A binder for this site must cover a patch of methionine, isoleucine and phenylalanine side chains while accommodating the acidic residues and exposed backbone around it. The target is an antibiotic biosynthesis monooxygenase from Hyphomicrobiales, and its partner is a 94-residue helical minibinder. All structures and outcomes here are computed, not measured in an assay.

Target sequence: MTEALEIVTFRLKPGKTAGFAAAFAAANEPVSDWLRRQPGFLSRHLAERGNSWIDVVRWQSREDAQAAAEKIMAEIGDYAAFQAIDPESIDMSHALVIASA

Starting binder: EEEEEEGFSPEQLELAEIYVETLIRFGVPPEEARREGYRFVRENYARIVRRARRTNPGEPFGALMIPIKFQFRFRAMHLAGELKEERKKKKKKQ

Computed backbone of the complex, before any changes:
Amino acid sequence: MTEALEIVTFRLKPGKTAGFAAAFAAANEPVSDWLRRQPGFLSRHLAERGNSWIDVVRWQSREDAQAAAEKIMAEIGDYAAFQAIDPESIDMSHALVIASA
Amino acid sequence: EEEEEEGFSPEQLELAEIYVETLIRFGVPPEEARREGYRFVRENYARIVRRARRTNPGEPFGALMIPIKFQFRFRAMHLAGELKEERKKKKKKQ
């Protein structure tokens, strides 16, 4: 139907800043591998913005994004990438894609 | 059992169950997980819902349950990790 963006923003735990970006990118490889196997996955862009992070995943549909979100923590919640995140800082939102270029 | 019913709405009970299930999955004993889940909902539900509304303006509440459930699972996973580390520290001090 209509593609969806899943936008997650967060900060890393104290002591996981300056110079950690390469290690955090490497820790996210297994997360990207898991996402690629999910029905409807299209693309992922994980970006650093100052001392915060923006993770944008594009899905074939909102339903596909929801299905993945329902099981991600149970299946890979103990991955190092998730353990590095400050749990008080994380936010998730969705948007419908109405145009692409 | 009866003390664990704190006048929660159906949505609050669902979220408590998700939190408890996640804690148990990550190794927290069931009785402790139930206490923590009800406490977490009591203390954090309203705040997490308000954040989800701010982050997802204009979304109906049913759609907000996705980011809210994610928050509950994410927070439970982190608490389970903290409790695990506390047990490891106690064992090493013996």

Each design changes the binder that is best so far, initially the starting one, and its changes carry forward only if it does better.

The first design combines Glu59Pro, Ile66Thr and His78Leu. Loop residue Glu59 pairs with target Arg62; on helix 3, Ile66 touches target Gln66, and His78 meets target Phe82, Gln83 and Pro87. The changes are expected to weaken binding greatly. Thr66 adds contact with target His94, but Pro59 loses the salt bridge and Leu78 cannot hydrogen-bond to the Phe82 backbone. These polar losses may outweigh the gain.

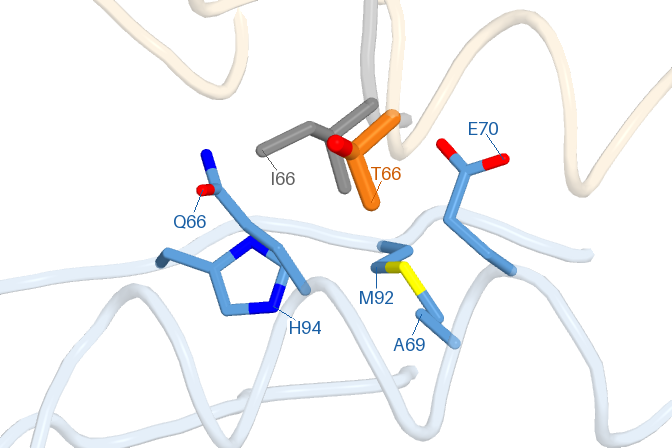
Ile66Thr near target Gln66, Glu70 and His94, with the old side chain gray, the new one orange and target residues blue. Only one of the repeated predictions is pictured each time, with dashes for its possible hydrogen bonds; the text goes by what most predictions agree on, which may be fewer bonds.

Arg51His, Ala63Leu and Phe74His come next. Arg51, on helix 2, engages target Asp91 and the Glu88 backbone; on helix 3, Ala63 grazes target Arg62, and Phe74 fills the target's hydrophobic patch of Met73, Phe82, Ile85, Pro87 and Ile90. In silico, affinity should fall sharply. His51 hydrogen-bonds to Asp91, Leu63 leans on Arg62, and His74 bonds to the Phe82 backbone but covers less of the patch. Lost charge and poorer nonpolar contact are plausible causes.

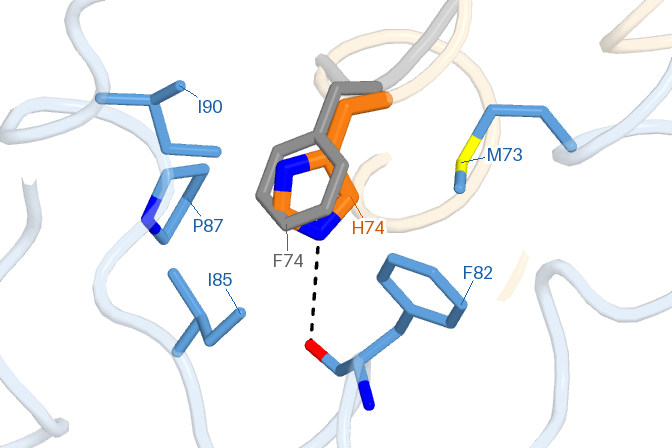
Phe74His among target Met73, Phe82, Ile85, Pro87 and Ile90.

Asn56Gln, Phe70Arg and His78Gln alter a loop residue bonded to the backbone of target Met92 and His94, a helix 3 ring lying on target Met73, Ile90 and Met92, and the histidine beside target Phe82. This binder is predicted to fall far short of the best design so far. No reliable bound arrangement emerges, so its contacts are unknown, although burying arginine among nonpolar side chains is generally costly.

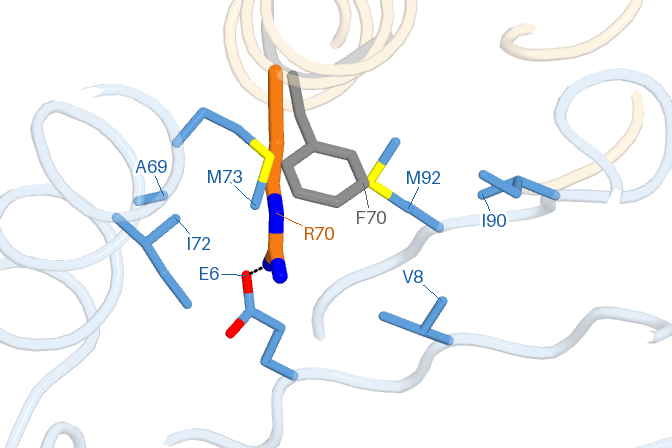
Phe70Arg with target Ile72, Met73, Ile90 and Met92.

Arg51Ser, Asn56Gln and Ile66Arg replace the partners of target Asp91, the adjoining strand backbone and Gln66, respectively. The modelled hold on the target loosens greatly. Arg66 hydrogen-bonds to Gln66, but Ser51 hardly reaches Asp91, Gln56 loses the bond to target Met92, and binder Arg47 releases target Glu88. Weaker attachment along this edge probably contributes.

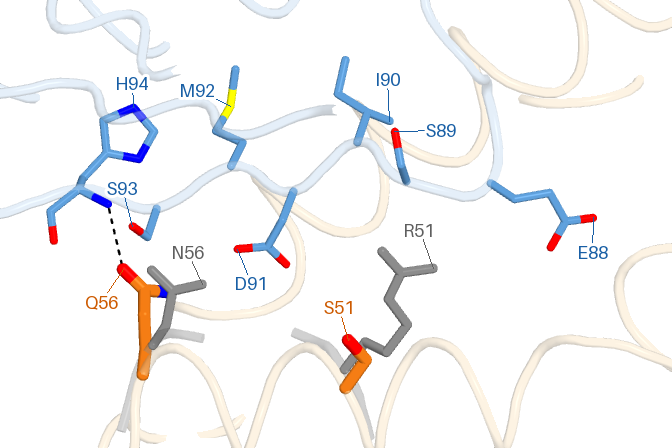
Asn56Gln and Arg51Ser along target Glu88 to His94.

Arg25Tyr, Arg47Phe and Arg51Asn remove a helix 1 arginine resting on target Ala74 and the helix 2 arginines paired with target Glu88 and Asp91. Binding is expected to weaken. Asn51 hydrogen-bonds to Asp91, but Tyr25 only skims Ala74 and Phe47 finds no lasting partner. Neutral side chains seem to suit this acidic stretch less well.

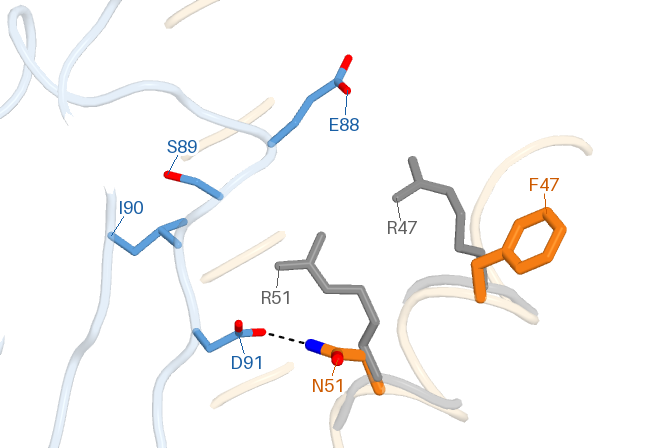
Arg51Asn and Arg47Phe near target Glu88 and Asp91.

Thr55Val, Glu59Met and Phe74Tyr change a helix 2 residue that brushes target Asp91 to Ser93, the partner of target Arg62, and the ring in the hydrophobic patch. Computed affinity falls. Val55 touches Asp91, Met59 turns to target His94, and Tyr74 keeps the patch contacts while bonding to the target's Phe82 backbone. The lost salt bridge or the cost of burying a hydroxyl could be responsible.

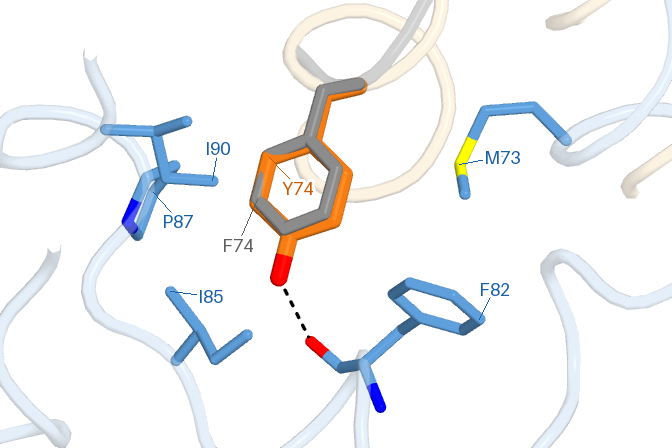
Phe74Tyr among target Met73, Phe82, Ile85 and Ile90.

The next design carries Phe26Tyr, Arg51Lys and Lys69Arg. Phe26, on helix 1, lies against target Gly77 and Asp78, while Arg51 and helix 3 residue Lys69 pair with target Asp91 and Glu70. It is predicted to match the best design so far. Tyr26 bonds to the backbone of target Met73 and Ala74, and both salt bridges survive, suggesting that either long, positive side chain serves at 51 and 69.

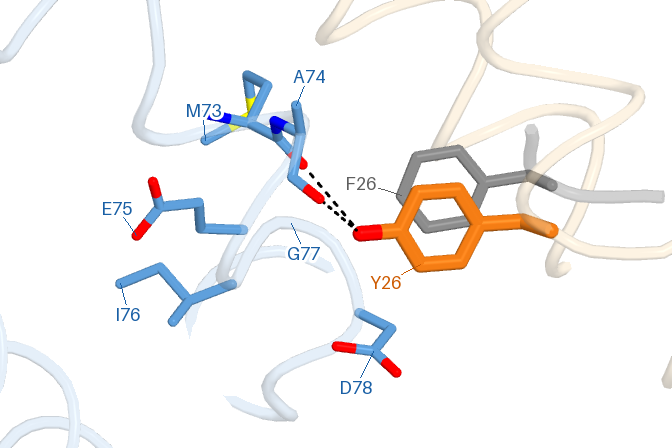
Phe26Tyr near target Met73, Ala74, Gly77 and Asp78.

Phe26Tyr returns with Arg75Tyr and Met77His, both on helix 3. Arg75 touches target Pro87 and pairs with Glu88; Met77, like Phe26, covers target Gly77. The modelled hold is essentially unchanged. Tyr26 stays against target Asp78, His77 adds target Met73, and Tyr75 lies along Pro87 and hydrogen-bonds to Glu88. Position 75 apparently does not require a charge.

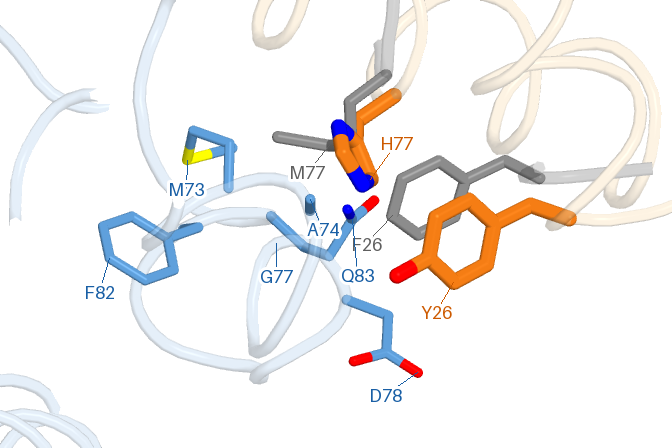
Met77His and Phe26Tyr near target Met73, Gly77 and Asp78.

Arg47Lys, Lys69Tyr and Met77Glu replace the residues facing target Glu88, Glu70 and Gly77. They are expected to weaken binding greatly. Glu77 hydrogen-bonds to target Gln83 and the Asp78 backbone, but Lys47 and Tyr69 disengage, and binder Arg73 also loses its bridge to Glu70. Shedding salt bridges while adding negative charge likely suits this acidic surface poorly.

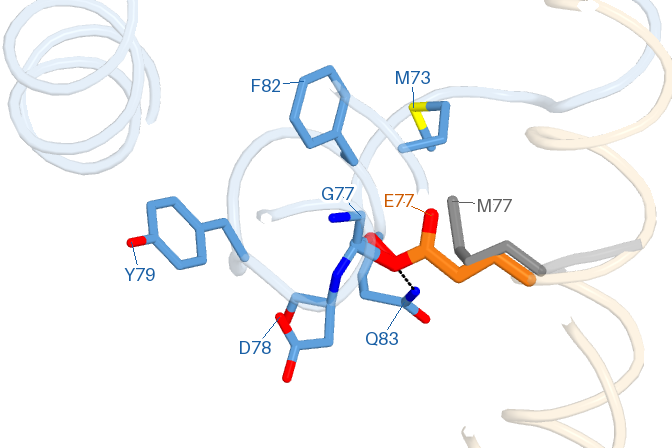
Met77Glu near target Gly77, Asp78 and Gln83.

Ile66Val, Pro67Ala and Phe74Leu shrink helix 3 residues that touch target Gln66, Met92 and the hydrophobic patch. In silico, affinity should stay about the same. Val66 and Ala67 keep their partners, and Leu74 retains the patch except for target Ile85. Preserving nonpolar character may be enough here.

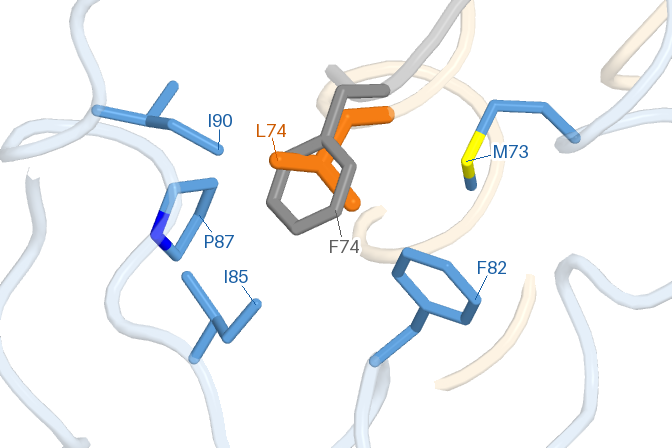
Phe74Leu among target Met73, Phe82, Ile85 and Ile90.

Lys69Arg, Arg75His and His78Asn change the salt-bridge partners of target Glu70 and Glu88 and the histidine bonded to the target's Phe82 backbone. This binder is predicted to outperform the best design so far, and all three changes carry forward. Arg69 keeps its bridge, His75 bonds to the backbone of target Pro87, and Asn78 bonds to target Lys13. The new hydrogen bonds may improve the fit, though no single change can be credited.

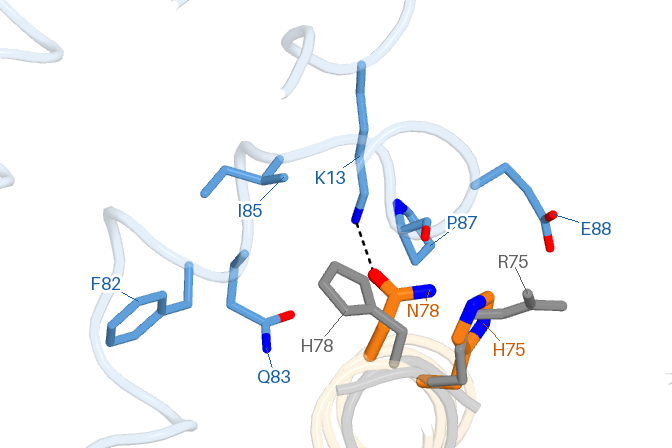
His78Asn and Arg75His near target Lys13, Pro87 and Glu88.

On this new background, Arg47Glu and Arg51Glu reverse the charges facing target Glu88 and Asp91, and Phe70Tyr modifies the ring on target Ile72, Met73, Ile90 and Met92. The modelled hold loosens greatly. Tyr70 keeps those neighbours, whereas Glu47 disengages and Glu51 sits close to Asp91. Repulsion is the likeliest explanation, although a cost from the hydroxyl cannot be excluded.

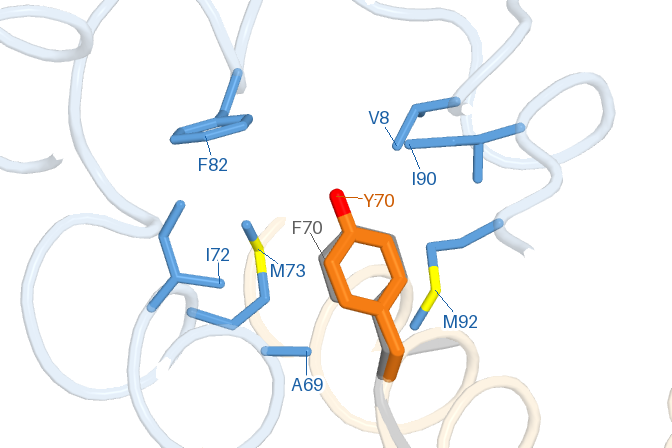
Phe70Tyr among target Ile72, Met73, Ile90 and Met92.

Phe26Lys, Pro67Val and Asn78Tyr alter contacts with target Asp78, Met92 and Lys13, respectively. They are expected to leave binding much as it is. Lys26 forms a salt bridge with Asp78, Val67 stays on Met92, and Tyr78 rests against Lys13 and target Pro87. The new interactions seem roughly equivalent to the old.

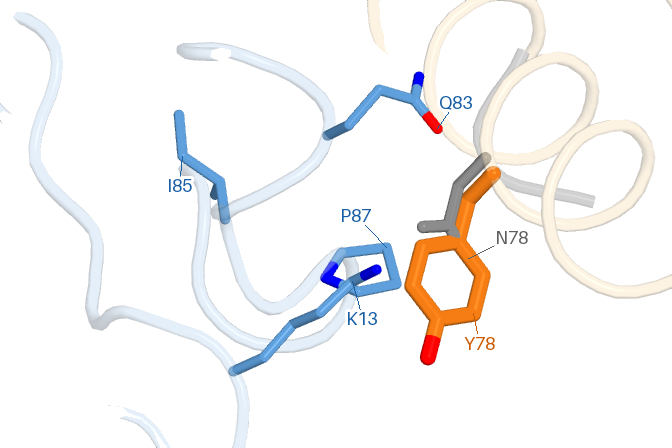
Asn78Tyr near target Lys13, Gln83 and Pro87.

Arg51Glu, Glu59Tyr and Phe74Tyr revisit the partners of target Asp91, Arg62 and the hydrophobic patch. Computed affinity drops steeply. Tyr59 and Tyr74 bond to the backbone of target His94 and Phe82, but the bridges to Asp91 and Arg62 are gone, and Glu51 again confronts a like charge. The added hydrogen bonds apparently cannot compensate.

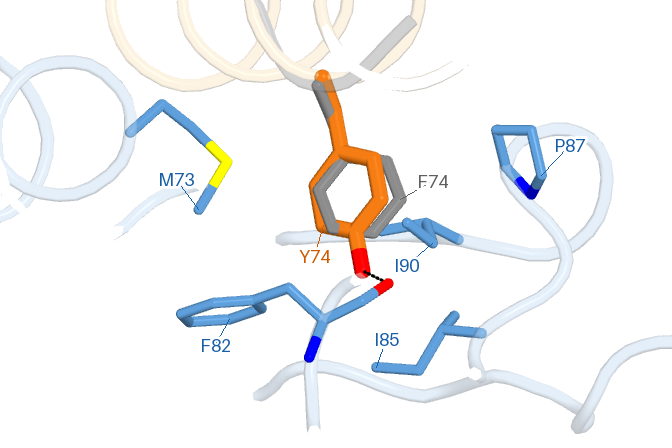
Phe74Tyr with target Met73, Phe82, Pro87 and Ile90.

Ala63Asn, Ile66Val and Met77Ala follow. Ala63 only grazes target Arg62, Ile66 touches target Gln66 and Glu70, and Met77 covers target Gly77 and Asp78. The binder is predicted to surpass the best design so far, and these changes are kept. Asn63 hydrogen-bonds to Gln66, Val66 preserves its contacts, and Ala77 stays against Gly77 while its backbone bonds to target Gln83. Together they may seat helix 3 more snugly.

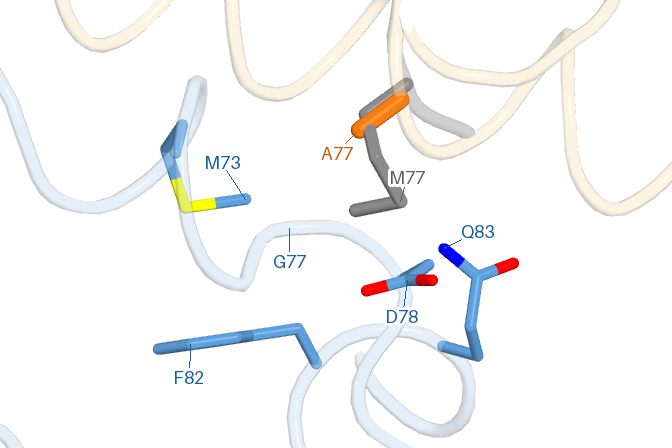
Met77Ala near target Gly77, Asp78 and Gln83.

Arg51Lys, Pro67Thr and His75Phe replace residues engaging target Asp91, Met92 and Pro87. The modelled hold stays about the same. Lys51 gives up the salt bridge but bonds to the backbone of target Glu88 and Ile90, Thr67 keeps Met92, and Phe75 lies against Pro87 and Glu88. A positive group at 51 can apparently serve through backbone contacts too.

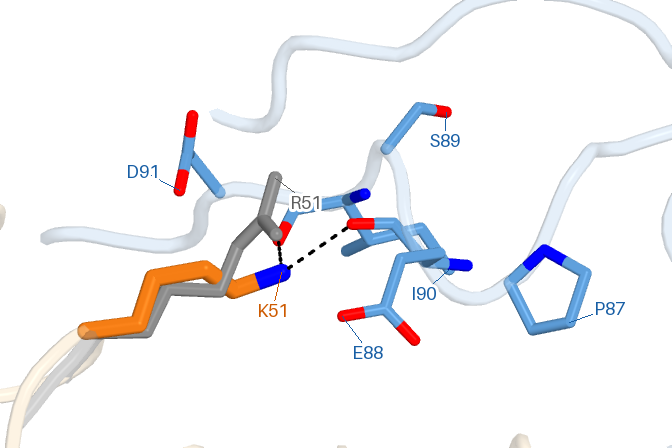
Arg51Lys near target Glu88, Ile90 and Asp91.

Glu21Asp, Asn78His and Gly81Glu change a helix 1 residue with no stable target contact, the partner of target Lys13, and a helix 3 glycine just reaching target Gln83. Binding is expected to remain similar. Asp21 stays unengaged, Glu81 touches Gln83, and His78 bonds to Lys13 and the backbone of target Phe82 and Ile85. The contacts do not explain why these additions bring no gain.

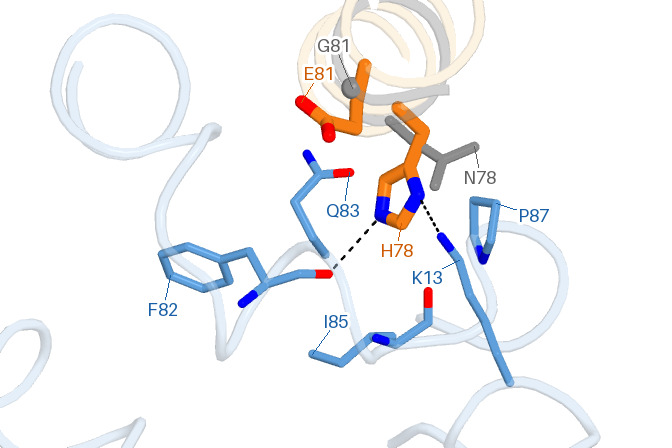
Asn78His and Gly81Glu near target Lys13, Phe82, Gln83 and Ile85.

Phe26Ala, Val66Ala and Phe74Leu trim the side chains covering target Gly77 and Asp78, Gln66 and Glu70, and the hydrophobic patch. In silico, affinity should fall. Ala26 disengages, Ala66 scarcely reaches its partners, Leu74 misses target Ile85, and binder Asn63 loses its bond to Gln66. Because Leu74 is tolerated in an earlier combination, the alanines or the cumulative trimming are the likelier cause.

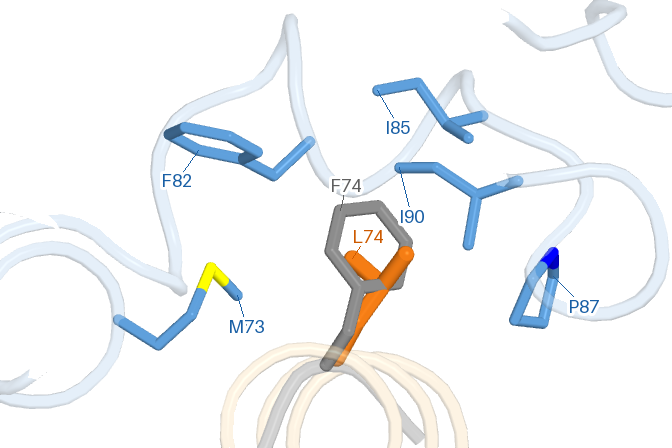
Phe74Leu with target Met73, Phe82, Ile85 and Pro87.

The best design overall carries Ala63Asn, Ile66Val, Lys69Arg, Arg75His, Met77Ala and His78Asn. Its interface is confidently modelled, and it is predicted to bind far better than the starting binder.

Final binder: EEEEEEGFSPEQLELAEIYVETLIRFGVPPEEARREGYRFVRENYARIVRRARRTNPGEPFGNLMVPIRFQFRFHAANLAGELKEERKKKKKKQ

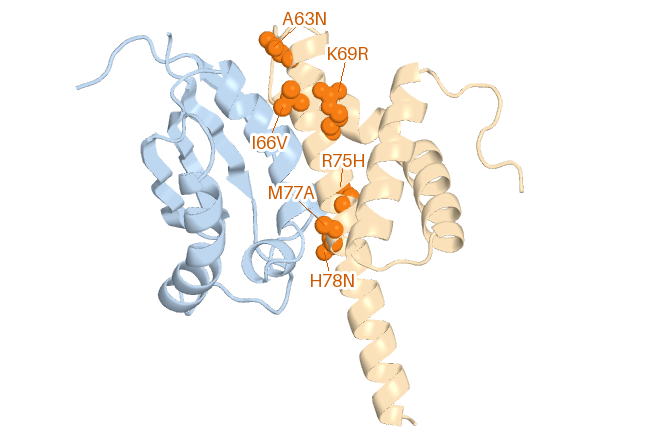
The final complex, with the target pale blue, the binder pale orange and side chains that differ from the start as orange spheres.

The predictions favor a nonpolar center bordered by complementary charges, although grouped changes make each positional preference an inference. Binder Phe70 and Phe74 cover the hydrophobic patch, with leucine tolerable at 74 in one setting. Around them, the binder does best with Arg47 facing target Glu88, arginine or lysine at 51 near target Asp91, positive residues at 69 and 73 facing target Glu70, and Glu59 facing target Arg62. Binder Asn56 holds the target's strand backbone.

Along helix 3, the favored combinations are Asn63, Val66 and Ala77, together with Arg69, His75 and Asn78, which add hydrogen bonds while preserving the central contacts. Binder positions 26, 67, 75 and 78 accept several side chains that maintain contact. The predictions argue against charged or polar groups at 70 and 74, neutral or acidic residues at 47 and 51, replacing Glu59, and cutting both 26 and 66 back to alanine.